# Fitting an antibody Fv to the charged strands of a gp18 domain protein

This site asks a binder to handle charged and nonpolar surfaces together. Lysine, arginine and acidic side chains project from its strands beside hydrophobic ones, while a neighbouring loop presents proline, isoleucine and exposed backbone. An antibody has to cover the nonpolar parts while finding partners for the polar groups it removes from water.

The target is a cyanophage baseplate Pam3 plug gp18 domain-containing protein from Hyphomicrobiales, or possibly one domain of it.

Target sequence: MSSYEIPIIDVPYQRLKTFLNGVDVALSLNWNDWLGRWSLDVEIDDETRVAGLRLVPGTDLVAGFNLGIGRLVLVDWAGRGGNPGRADLPSGTFRLISMA

Starting Fv: VH: EVQLVESGGGLVQPGGSLRLSCAASGFTFSKFNMNWVRQAPGKGLEWVGEIQYKGAGGTTHYAESVKGRFTISRDDSKNSLYLQMNSLKTEDTAVYYCARIQNWFLSFYGDEHKMDPWGQGTTVTVSS VL: DIVMTQTPLSLSVTPGQPASISCKSSQSLLDSFGDIELNWVLQKPGQSPQRLIYEASNRDSGVPDRFSGSGSGTDFTLKISRVEAEDVGVYYCMQVLDLITFGQGTKLEIK

Backbone model:
């Protein structure tokens, strides 16, 4: 029932292991300098189930993939508008929230 | 540069209490799990316990040797980690280290942010 | 609790010669993603511990390439290809799969 924030550090490539809705997952966050955007990969059981999801605010990023990991929503925490730039995730201007 | 500085160690009698502090700097403290590790004189390293970052619930875990007597807490607004030690025994005599240790639950990869910094330690002596 | 057992507990090495330290865990340290949750830590005389190796085989930044880690499952090895005077101290294996536990430590000395 509770939500929690996925911590994002100030690097262009990161992979973190966590526990979402009872499932062990690995999340890879990648900044693409050419396209100017963040993307997300989701691994379950040492297998990439979804790759290259664009991080955009407002919707469940994994909706429709039937992964069993609950909801994963990017929130425009500062109310700035637009999509997250390179610094906007590490700064917390946008935050990645896990919900059941 | 990442720093962890412990304080609050000292001499205390068996059955007494002591509170250790760890001041963190050089990283976003609120995003990380934190640990206490101790080392008795002439002995090896022994994990004492952890506290998870607040966004994951701030859950604490303890070694069996200290469970029920020690309490770990954190104050993210002060970048500080605490260890409250009650009902102290002579076997609790040790240098106590504050450490940022990443594990399977929350780990970061791909640069220097994944290093595991340790403080310099603070000495606790439990003696009559 | 996962028990970590190191051998030897003490090691005396001539400078320039290799050294090898064994660590065994009471259960597999392989996580759900195929990564091994074992670190090697060095405590030099009078200093705080510092991590050398993470995930069994990855060197931390600044660790010389004469240090190498290997192993899988429950059996792990730290090797130093050519021991130098600065390598003295106590080496610990440390599991981070289920809470944290340390091996007993291996004291490395120069003879």
């Amino acid at each position: 029932m509770s939500s929690y924030e996925i911590p994002i550090i100030d690097v262009p490539y990161q992979r973190l292991k966590t526990f979402l809705n009872g499932v062990d997952v690995a999340l890879s966050l990648n900044w693409n300098d050419w396209l100017g955007r963040w993307s997300l990969d989701v691994e379950i059981d040492d297998e990439t189930r979804v790759a290259g999801l664009r991080l955009v605010p407002g919707t469940d990023l994994v909706a429709g993939f039937n992964l069993g990991i609950g909801r994963l929503v990017l929130v425009d925490w500062a109310g700035r508008g637009g999509n997250p730039g390179r610094a906007d995730l590490p700064s917390g201007t946008f935050r990645l929230i896990s919900m059941a | 540069e990442v720093q962890l500085v412990e304080s609050g160690g000292g001499l205390v009698q068996p059955g007494g209490s002591l509170r250790l502090s760890c001041a963190a700097s050089g990283f976003t403290f609120s995003k990380f799990n934190m640990n206490w590790v101790r080392q008795a004189p002439g002995k090896g390293l022994e994990w004492v316990g952890e506290i998870q970052y607040k966004g994951a619930g701030g859950t604490t875990h303890y070694a069996e040797s200290v469970k029920g007597r020690f309490t770990i807490s954190r104050d993210d607004s002060k970048n500080s980690l605490y260890l409250q030690m009650n009902s102290l025994k002579t076997e609790d005599t040790a240098v106590y280290y504050c450490a940022r240790i990443q594990n399977w639950f929350l780990s970061f990869y791909g640069d220097e942010h994944k290093m595991d910094p340790w403080g310099q330690g603070t000495t606790v002596t439990v003696s009559s | 609790d996962i028990v970590m057992t190191q051998t030897p507990l003490s090691l005396s090495v001539t400078p320039g010669q290799p050294a090898s330290i064994s660590c065994k865990s009471s259960q597999s340290l392989l996580d759900s993603f195929g990564d091994i949750e074992l670190n090697w830590v060095l405590q030099k005389p009078g200093q705080s511990p510092q991590r050398l190796i993470y995930e069994a085989s990855n060197r931390d930044s600044g660790v010389p390439d004469r240090f190498s880690g290997s192993g899988s499952g429950t059996d792990f090895t730290l090797k130093i290809s050519r021991v130098e005077a600065e390598d003295v101290g106590v080496y610990y294996c440390m599991q981070v799969l289920d809470l944290i536990t340390f091996g007993q430590g291996t004291k490395l000395e120069i003879k």

All structures and binding changes here come from computation, not experiment. Numbering runs sequentially along each chain and follows no antibody scheme. Binder residues are labelled VH or VL, and numbered residues without a label belong to the target. The parent sequence is the best design so far.

## 1. VH Phe105 to Gln and VH His113 to Tyr

Both mutations lie in CDR-H3, where VH Phe105 rests against target Phe19 and VH His113 against Ile9. Predicted binding is about the same, so the parent sequence stays.

The glutamine only grazes Lys17, and the tyrosine finds no lasting partner. VH Tyr109 loses its backbone hydrogen bond to Arg15, while VH Tyr53 and VH Ala56 pick up contacts with Tyr4. These gains may offset the losses.

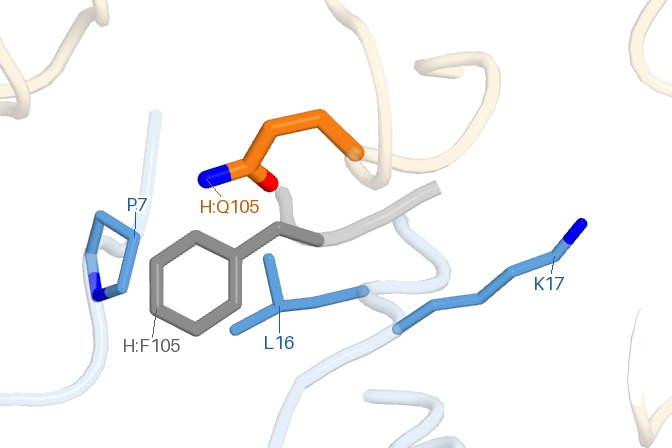
VH Phe105 to Gln near target Pro7, Leu16 and Lys17, with the old binder overlaid on the new pose (old side chain gray, new one orange, target residues blue). In every panel, a dashed line is a polar contact in that particular model; the description keeps to bonds found in a majority of the models.

## 2. VL Phe33 to Asn

In CDR-L1, the ring of VL Phe33 lies across target Lys17, Asp24, Val25 and Ala26. With asparagine there, the Fv is predicted to bind far worse, and the mutation is dropped.

No reliable pose emerges, so new contacts cannot be described. A small polar amide probably cannot replace the broad nonpolar face that covers these strands.

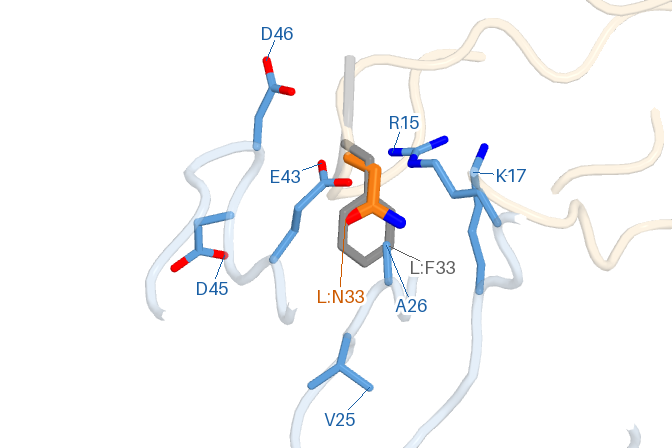
VL Phe33 to Asn, overlaid on the parent's pose near target Lys17, Val25, Ala26 and Glu43.

## 3. VL Glu55 to Leu

VL Glu55 in CDR-L2 forms a salt bridge with target Lys17, and leucine removes its charge. The variant is predicted to bind about as well as the parent sequence, which is retained.

The leucine scarcely reaches Lys17, and VH His113 slips off Ile9. This salt bridge seems dispensable, perhaps because VL Asp31, VL Asp35 and VL Glu37 also pair with that lysine.

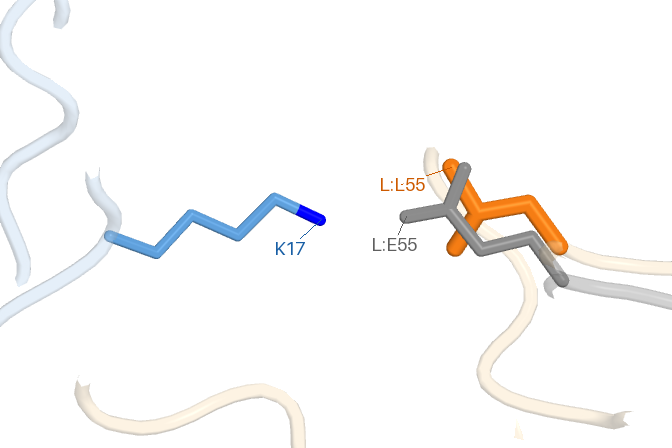
VL Glu55 to Leu beside target Lys17.

## 4. VL Phe33 to Tyr, VL Glu37 to Asp and VL Glu55 to Phe

All three original residues meet target Lys17, the phenylalanine by packing and the glutamates through salt bridges. Predicted binding is much worse, and none of the mutations is kept.

The complex cannot be modelled with confidence. An added hydroxyl, a shorter acid or a bulky new ring could each disturb the lysine's surroundings. Step 3 suggests that losing the charge of VL Glu55 is not enough to explain the result, but no single cause is isolated.

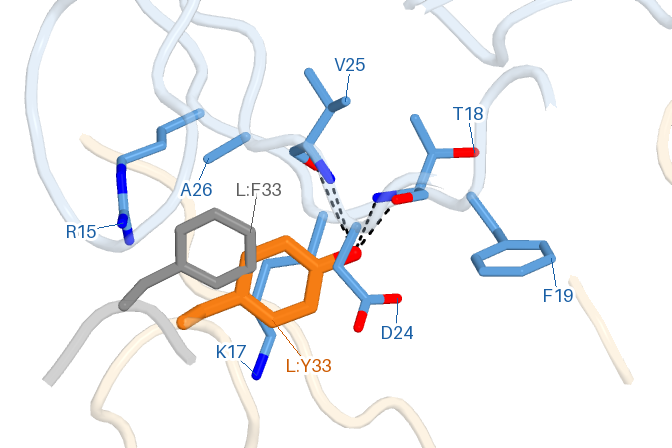
VL Phe33 to Tyr among target Lys17, Phe19, Asp24, Val25 and Ala26.

## 5. VL Asp31 to Tyr

This mutation replaces a short CDR-L1 acid, salt-bridged to target Lys17, with a large neutral aromatic. The resulting Fv is predicted to bind far worse and is discarded.

Its pose is too uncertain to inspect. Lost charge pairing, crowding by the ring or both are plausible reasons, and the acidic positions around Lys17 do not appear equally tolerant.

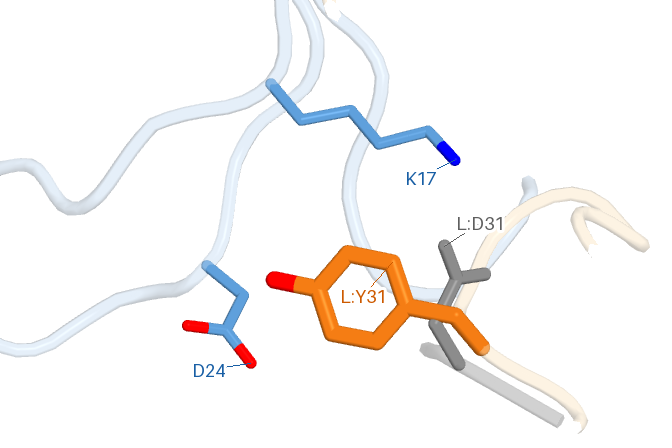
VL Asp31 to Tyr, superimposed on the parent's pose beside target Lys17 and Asp24.

## 6. VH Leu106 to Trp and VL Asp31 to Ser

VH Leu106 in CDR-H3 touches target Pro7, while VL Asp31 pairs with Lys17. The double mutant is predicted to bind worse, so the parent sequence stands.

The tryptophan keeps Pro7 and also reaches Leu16 and Thr18, whereas the serine makes no stable contact. Serine is unlikely to crowd anything, so together with step 5 this suggests that the aspartate's charge matters. The tryptophan may carry a cost of its own, however.

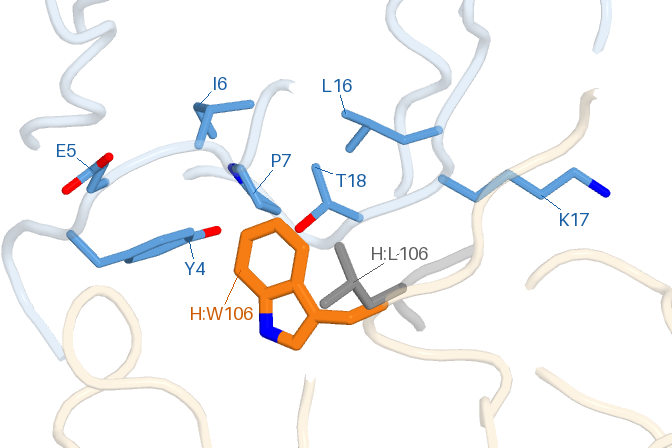
VH Leu106 to Trp near target Pro7, Leu16, Lys17 and Thr18.

## 7. VL Ser32 to Trp

VL Ser32 in CDR-L1 hydrogen-bonds to target Asp24, and its backbone pairs with that of Asp46. Tryptophan makes predicted binding much worse and is not adopted.

There is no dependable model of the new interface. A residue close enough to pair backbones probably has little room for an indole, and the serine hydroxyl is gone too.

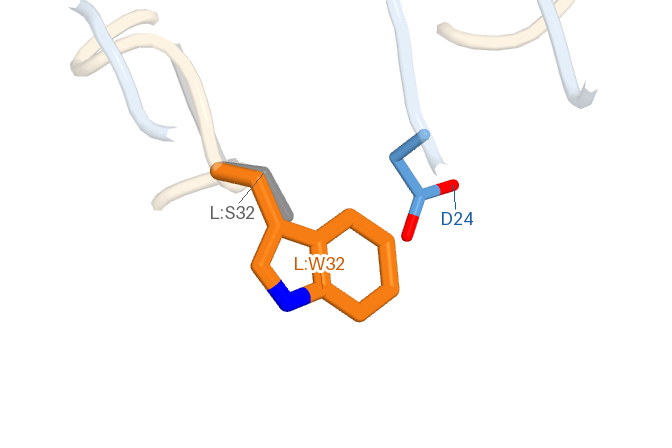
VL Ser32 to Trp next to target Asp24.

## 8. VH Tyr109 to Phe and VL Glu37 to Leu

VH Tyr109 in CDR-H3 lies against target Arg15 and Lys17 and shares a backbone hydrogen bond with Arg15. VL Glu37 in CDR-L1 forms a salt bridge with Lys17. Little change in binding is predicted, and the parent sequence carries on.

The phenylalanine preserves the backbone bond but loses the packing, and the leucine just brushes Lys17. That lysine also loses its salt bridge to VL Glu55 and its packing against VL Asp35. Again, some of its partners seem redundant.

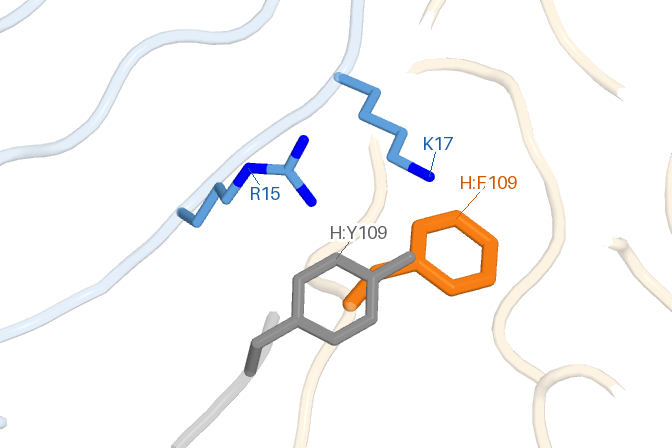
VH Tyr109 to Phe beside target Arg15 and Lys17, with the old binder overlaid on the new pose.

## 9. VH Phe108 to Leu

VH Phe108 in CDR-H3 covers Pro7 and Ile9 in the target loop. The leucine variant is predicted to bind neither clearly better nor worse, and it is set aside.

Leucine holds only Ile9. VH Phe105 leaves Phe19, VH Leu106 leaves Pro7, and VH Tyr109 loses its backbone bond to Arg15 while gaining Tyr13. The contacts do not readily explain why these losses cost so little.

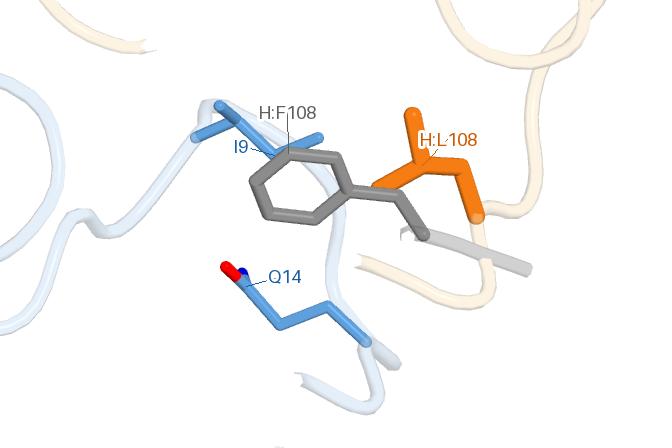
VH Phe108 to Leu near target Ile9 and Gln14, with the old binder superimposed on the new pose.

## 10. VH Phe108 to Tyr, VH Gly110 to Ser and VL Ile100 to Pro

VH Phe108 sits on target Pro7 and Ile9, nearby VH Gly110 skims Tyr13, and VL Ile100 in CDR-L3 has no consistent target contact. This combination is predicted to bind better and becomes the parent sequence.

The tyrosine keeps the old packing, adds Leu16 and hydrogen-bonds to the Pro7 backbone. New backbone hydrogen bonds also link VH Phe105 to Thr18 and VH Ser107 to Lys17. VH Ala56 gains Tyr4, while VL Asp35 stops packing against Lys17.

Tyrosine plausibly suits a nonpolar patch edged by exposed backbone. Neither the serine nor the proline steadily touches the target, but both could shape the loops, so the credit belongs to the set.

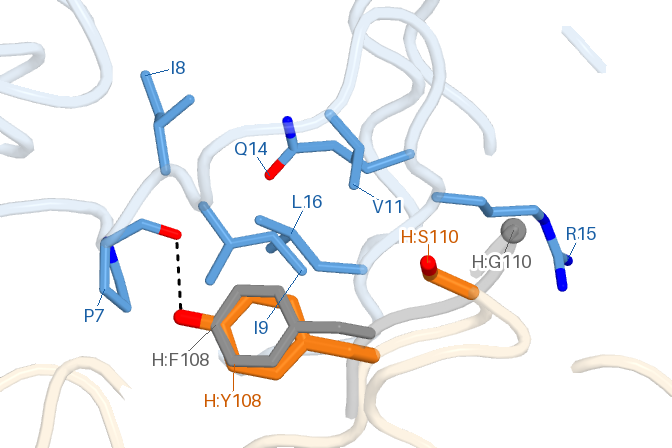
VH Phe108 to Tyr and VH Gly110 to Ser near target Pro7, Ile9, Arg15 and Leu16.

## 11. VH Tyr53 to Thr

In CDR-H2, VH Tyr53 leans on target Tyr4 and Pro7 and hydrogen-bonds to the Glu5 backbone. With threonine, the Fv is predicted to bind better, and the mutation is carried forward.

Threonine itself makes no lasting contact. Instead, VH Lys31 gains packing with Ile9, VH Phe105 with Tyr4 and VH Glu112 with Val11. Removing the large ring may let neighbouring loops settle closer, so a residue with contacts is not necessarily the best occupant of its position.

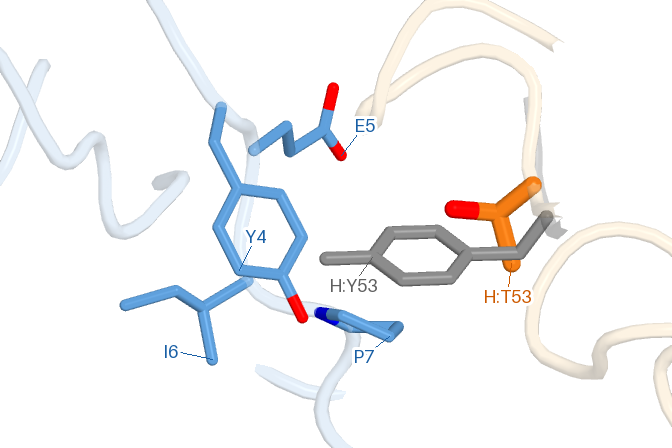
VH Tyr53 to Thr alongside target Tyr4, Glu5, Ile6 and Pro7.

## 12. VH Trp104 to Ile and VH Leu106 to Ile

In the current CDR-H3, VH Trp104 has no persistent target partner, and VH Leu106 touches Pro7. Far worse binding is predicted for the pair, so neither mutation survives.

VH Ile104 grazes Lys17 and Thr18, and VH Ile106 contacts Pro7 and Leu16. Between them, VH Phe105 loses Tyr4 and Phe19, and farther along VH Glu112 loses Val11. Isoleucine branches close to the backbone and may distort this loop, or the tryptophan may have been supporting it.

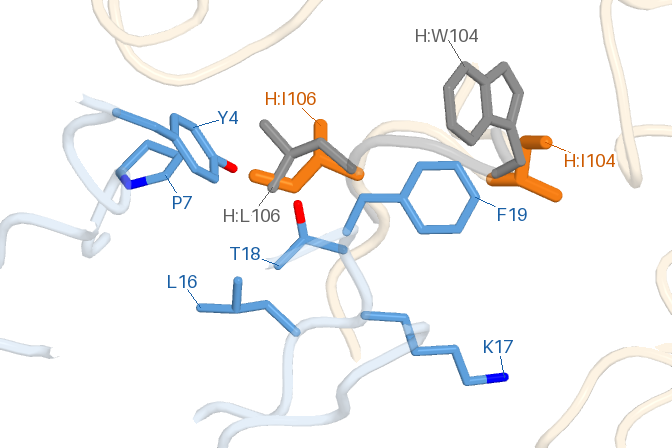
VH Trp104 to Ile and VH Leu106 to Ile near target Pro7, Leu16, Lys17, Thr18 and Phe19.

## 13. VH Phe32 to Ile, VH Ser107 to Asp and VL Ser32 to Tyr

VH Phe32 in CDR-H1 contacts target Ile9, VH Ser107 pairs backbones with Lys17, and VL Ser32 engages Asp24 and the Asp46 backbone. The triple mutant is predicted to bind much worse and is rejected.

No trustworthy pose is available. As in step 7, a large aromatic replaces VL Ser32, which makes crowding a reasonable suspect, though either VH mutation could contribute.

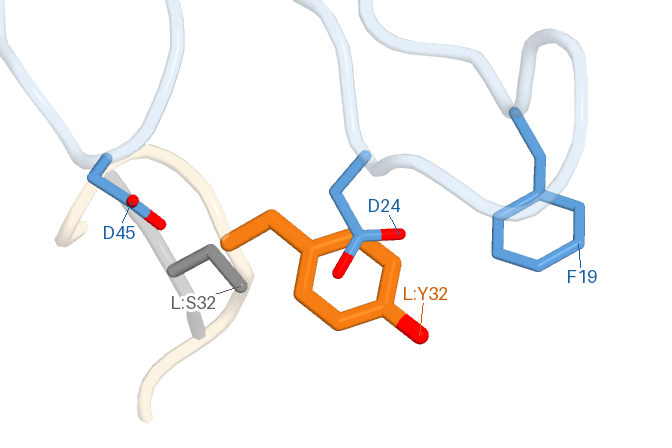
VL Ser32 to Tyr, overlaid on the parent's pose near target Phe19, Asp24 and Asp45.

## 14. VH Phe105 to Gln and VH Ser107 to Lys

VH Phe105 now contacts target Tyr4 and Phe19 and makes a backbone hydrogen bond to Thr18, while VH Ser107 pairs with the Lys17 backbone. Predicted binding improves, and both mutations enter the parent sequence.

Those backbone bonds persist, and the glutamine hydrogen-bonds to Tyr4. VH Tyr109 gains packing and a hydrogen bond with Lys17. Meanwhile, VH Glu112 loses Val11, and VL Ser32 loses its Asp24 packing and Asp46 backbone bond.

The new polar contacts may outweigh these losses. The same glutamine brings no net gain in step 1, with a different companion mutation and parent. Its value may therefore depend on context, or the new lysine may help indirectly.

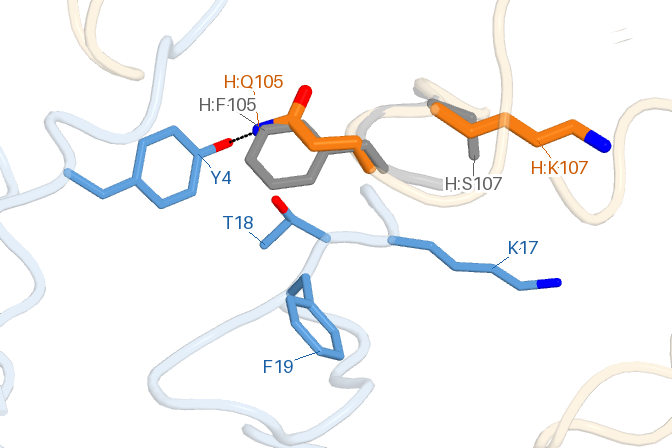
VH Phe105 to Gln and VH Ser107 to Lys near target Tyr4, Lys17, Thr18 and Phe19.

## 15. VH Gly55 to Val

VH Gly55 in CDR-H2 makes a backbone-to-backbone hydrogen bond with target Glu5. The valine variant is predicted to bind far worse, leaving the parent sequence in place.

Valine makes only glancing contact with Glu5. VH Ala56 and VH Gln105 both lose Tyr4, and VH Tyr109 loses its hydrogen bond to Lys17. New packing of VH Glu112 with Val11 and VL Phe33 with Thr18 apparently cannot compensate. Glycine probably allows a close approach or backbone shape that valine resists.

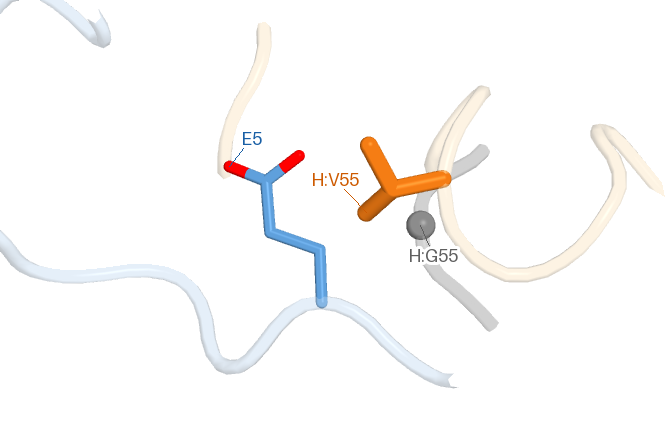
VH Gly55 to Val beside target Glu5.

## What this target wants from a binder

The best design comes from step 14 and is predicted to bind far better than the start, with a confidently modelled interface. It carries VH Tyr53 to Thr, VH Phe105 to Gln, VH Ser107 to Lys, VH Phe108 to Tyr, VH Gly110 to Ser and VL Ile100 to Pro.

Final Fv: VH: EVQLVESGGGLVQPGGSLRLSCAASGFTFSKFNMNWVRQAPGKGLEWVGEIQTKGAGGTTHYAESVKGRFTISRDDSKNSLYLQMNSLKTEDTAVYYCARIQNWQLKYYSDEHKMDPWGQGTTVTVSS VL: DIVMTQTPLSLSVTPGQPASISCKSSQSLLDSFGDIELNWVLQKPGQSPQRLIYEASNRDSGVPDRFSGSGSGTDFTLKISRVEAEDVGVYYCMQVLDLPTFGQGTKLEIK

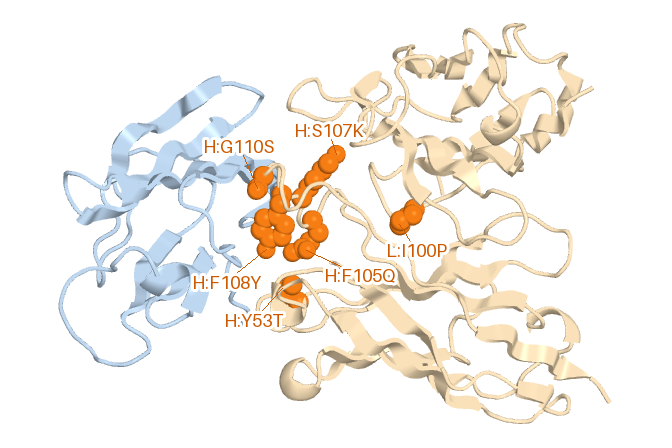
The whole final complex, with the target pale blue, the binder pale orange and side chains that differ from the start as orange spheres.

Around target Pro7, Ile9 and Leu16, the predictions favor nonpolar cover combined with hydrogen bonds to exposed backbone. VH Tyr108 and the unmutated VH Lys31 supply both, and VH Leu106 adds packing. The favored CDR-H3 also follows the strand from Arg15 to Thr18, making backbone hydrogen bonds through VH Gln105, VH Lys107 and VH Tyr109, although the mutations behind this arrangement gain only in combinations. Near Tyr4 and Glu5, the preference is for small residues, VH Thr53 and VH Gly55.

On the VL side, the predictions favor an acid at VL Asp31 facing Lys17, a small polar residue at VL Ser32 beside Asp24, and a nonpolar ring at VL Phe33 over Val25 and Ala26. VL Glu37 and VL Glu55 appear more forgiving, each tolerating leucine in a separate variant.

The predictions argue against putting large aromatics in place of VL Asp31 or VL Ser32, a small polar residue in place of VL Phe33, or valine in place of VH Gly55. They also disfavor replacing VH Trp104 and VH Leu106 together with isoleucine.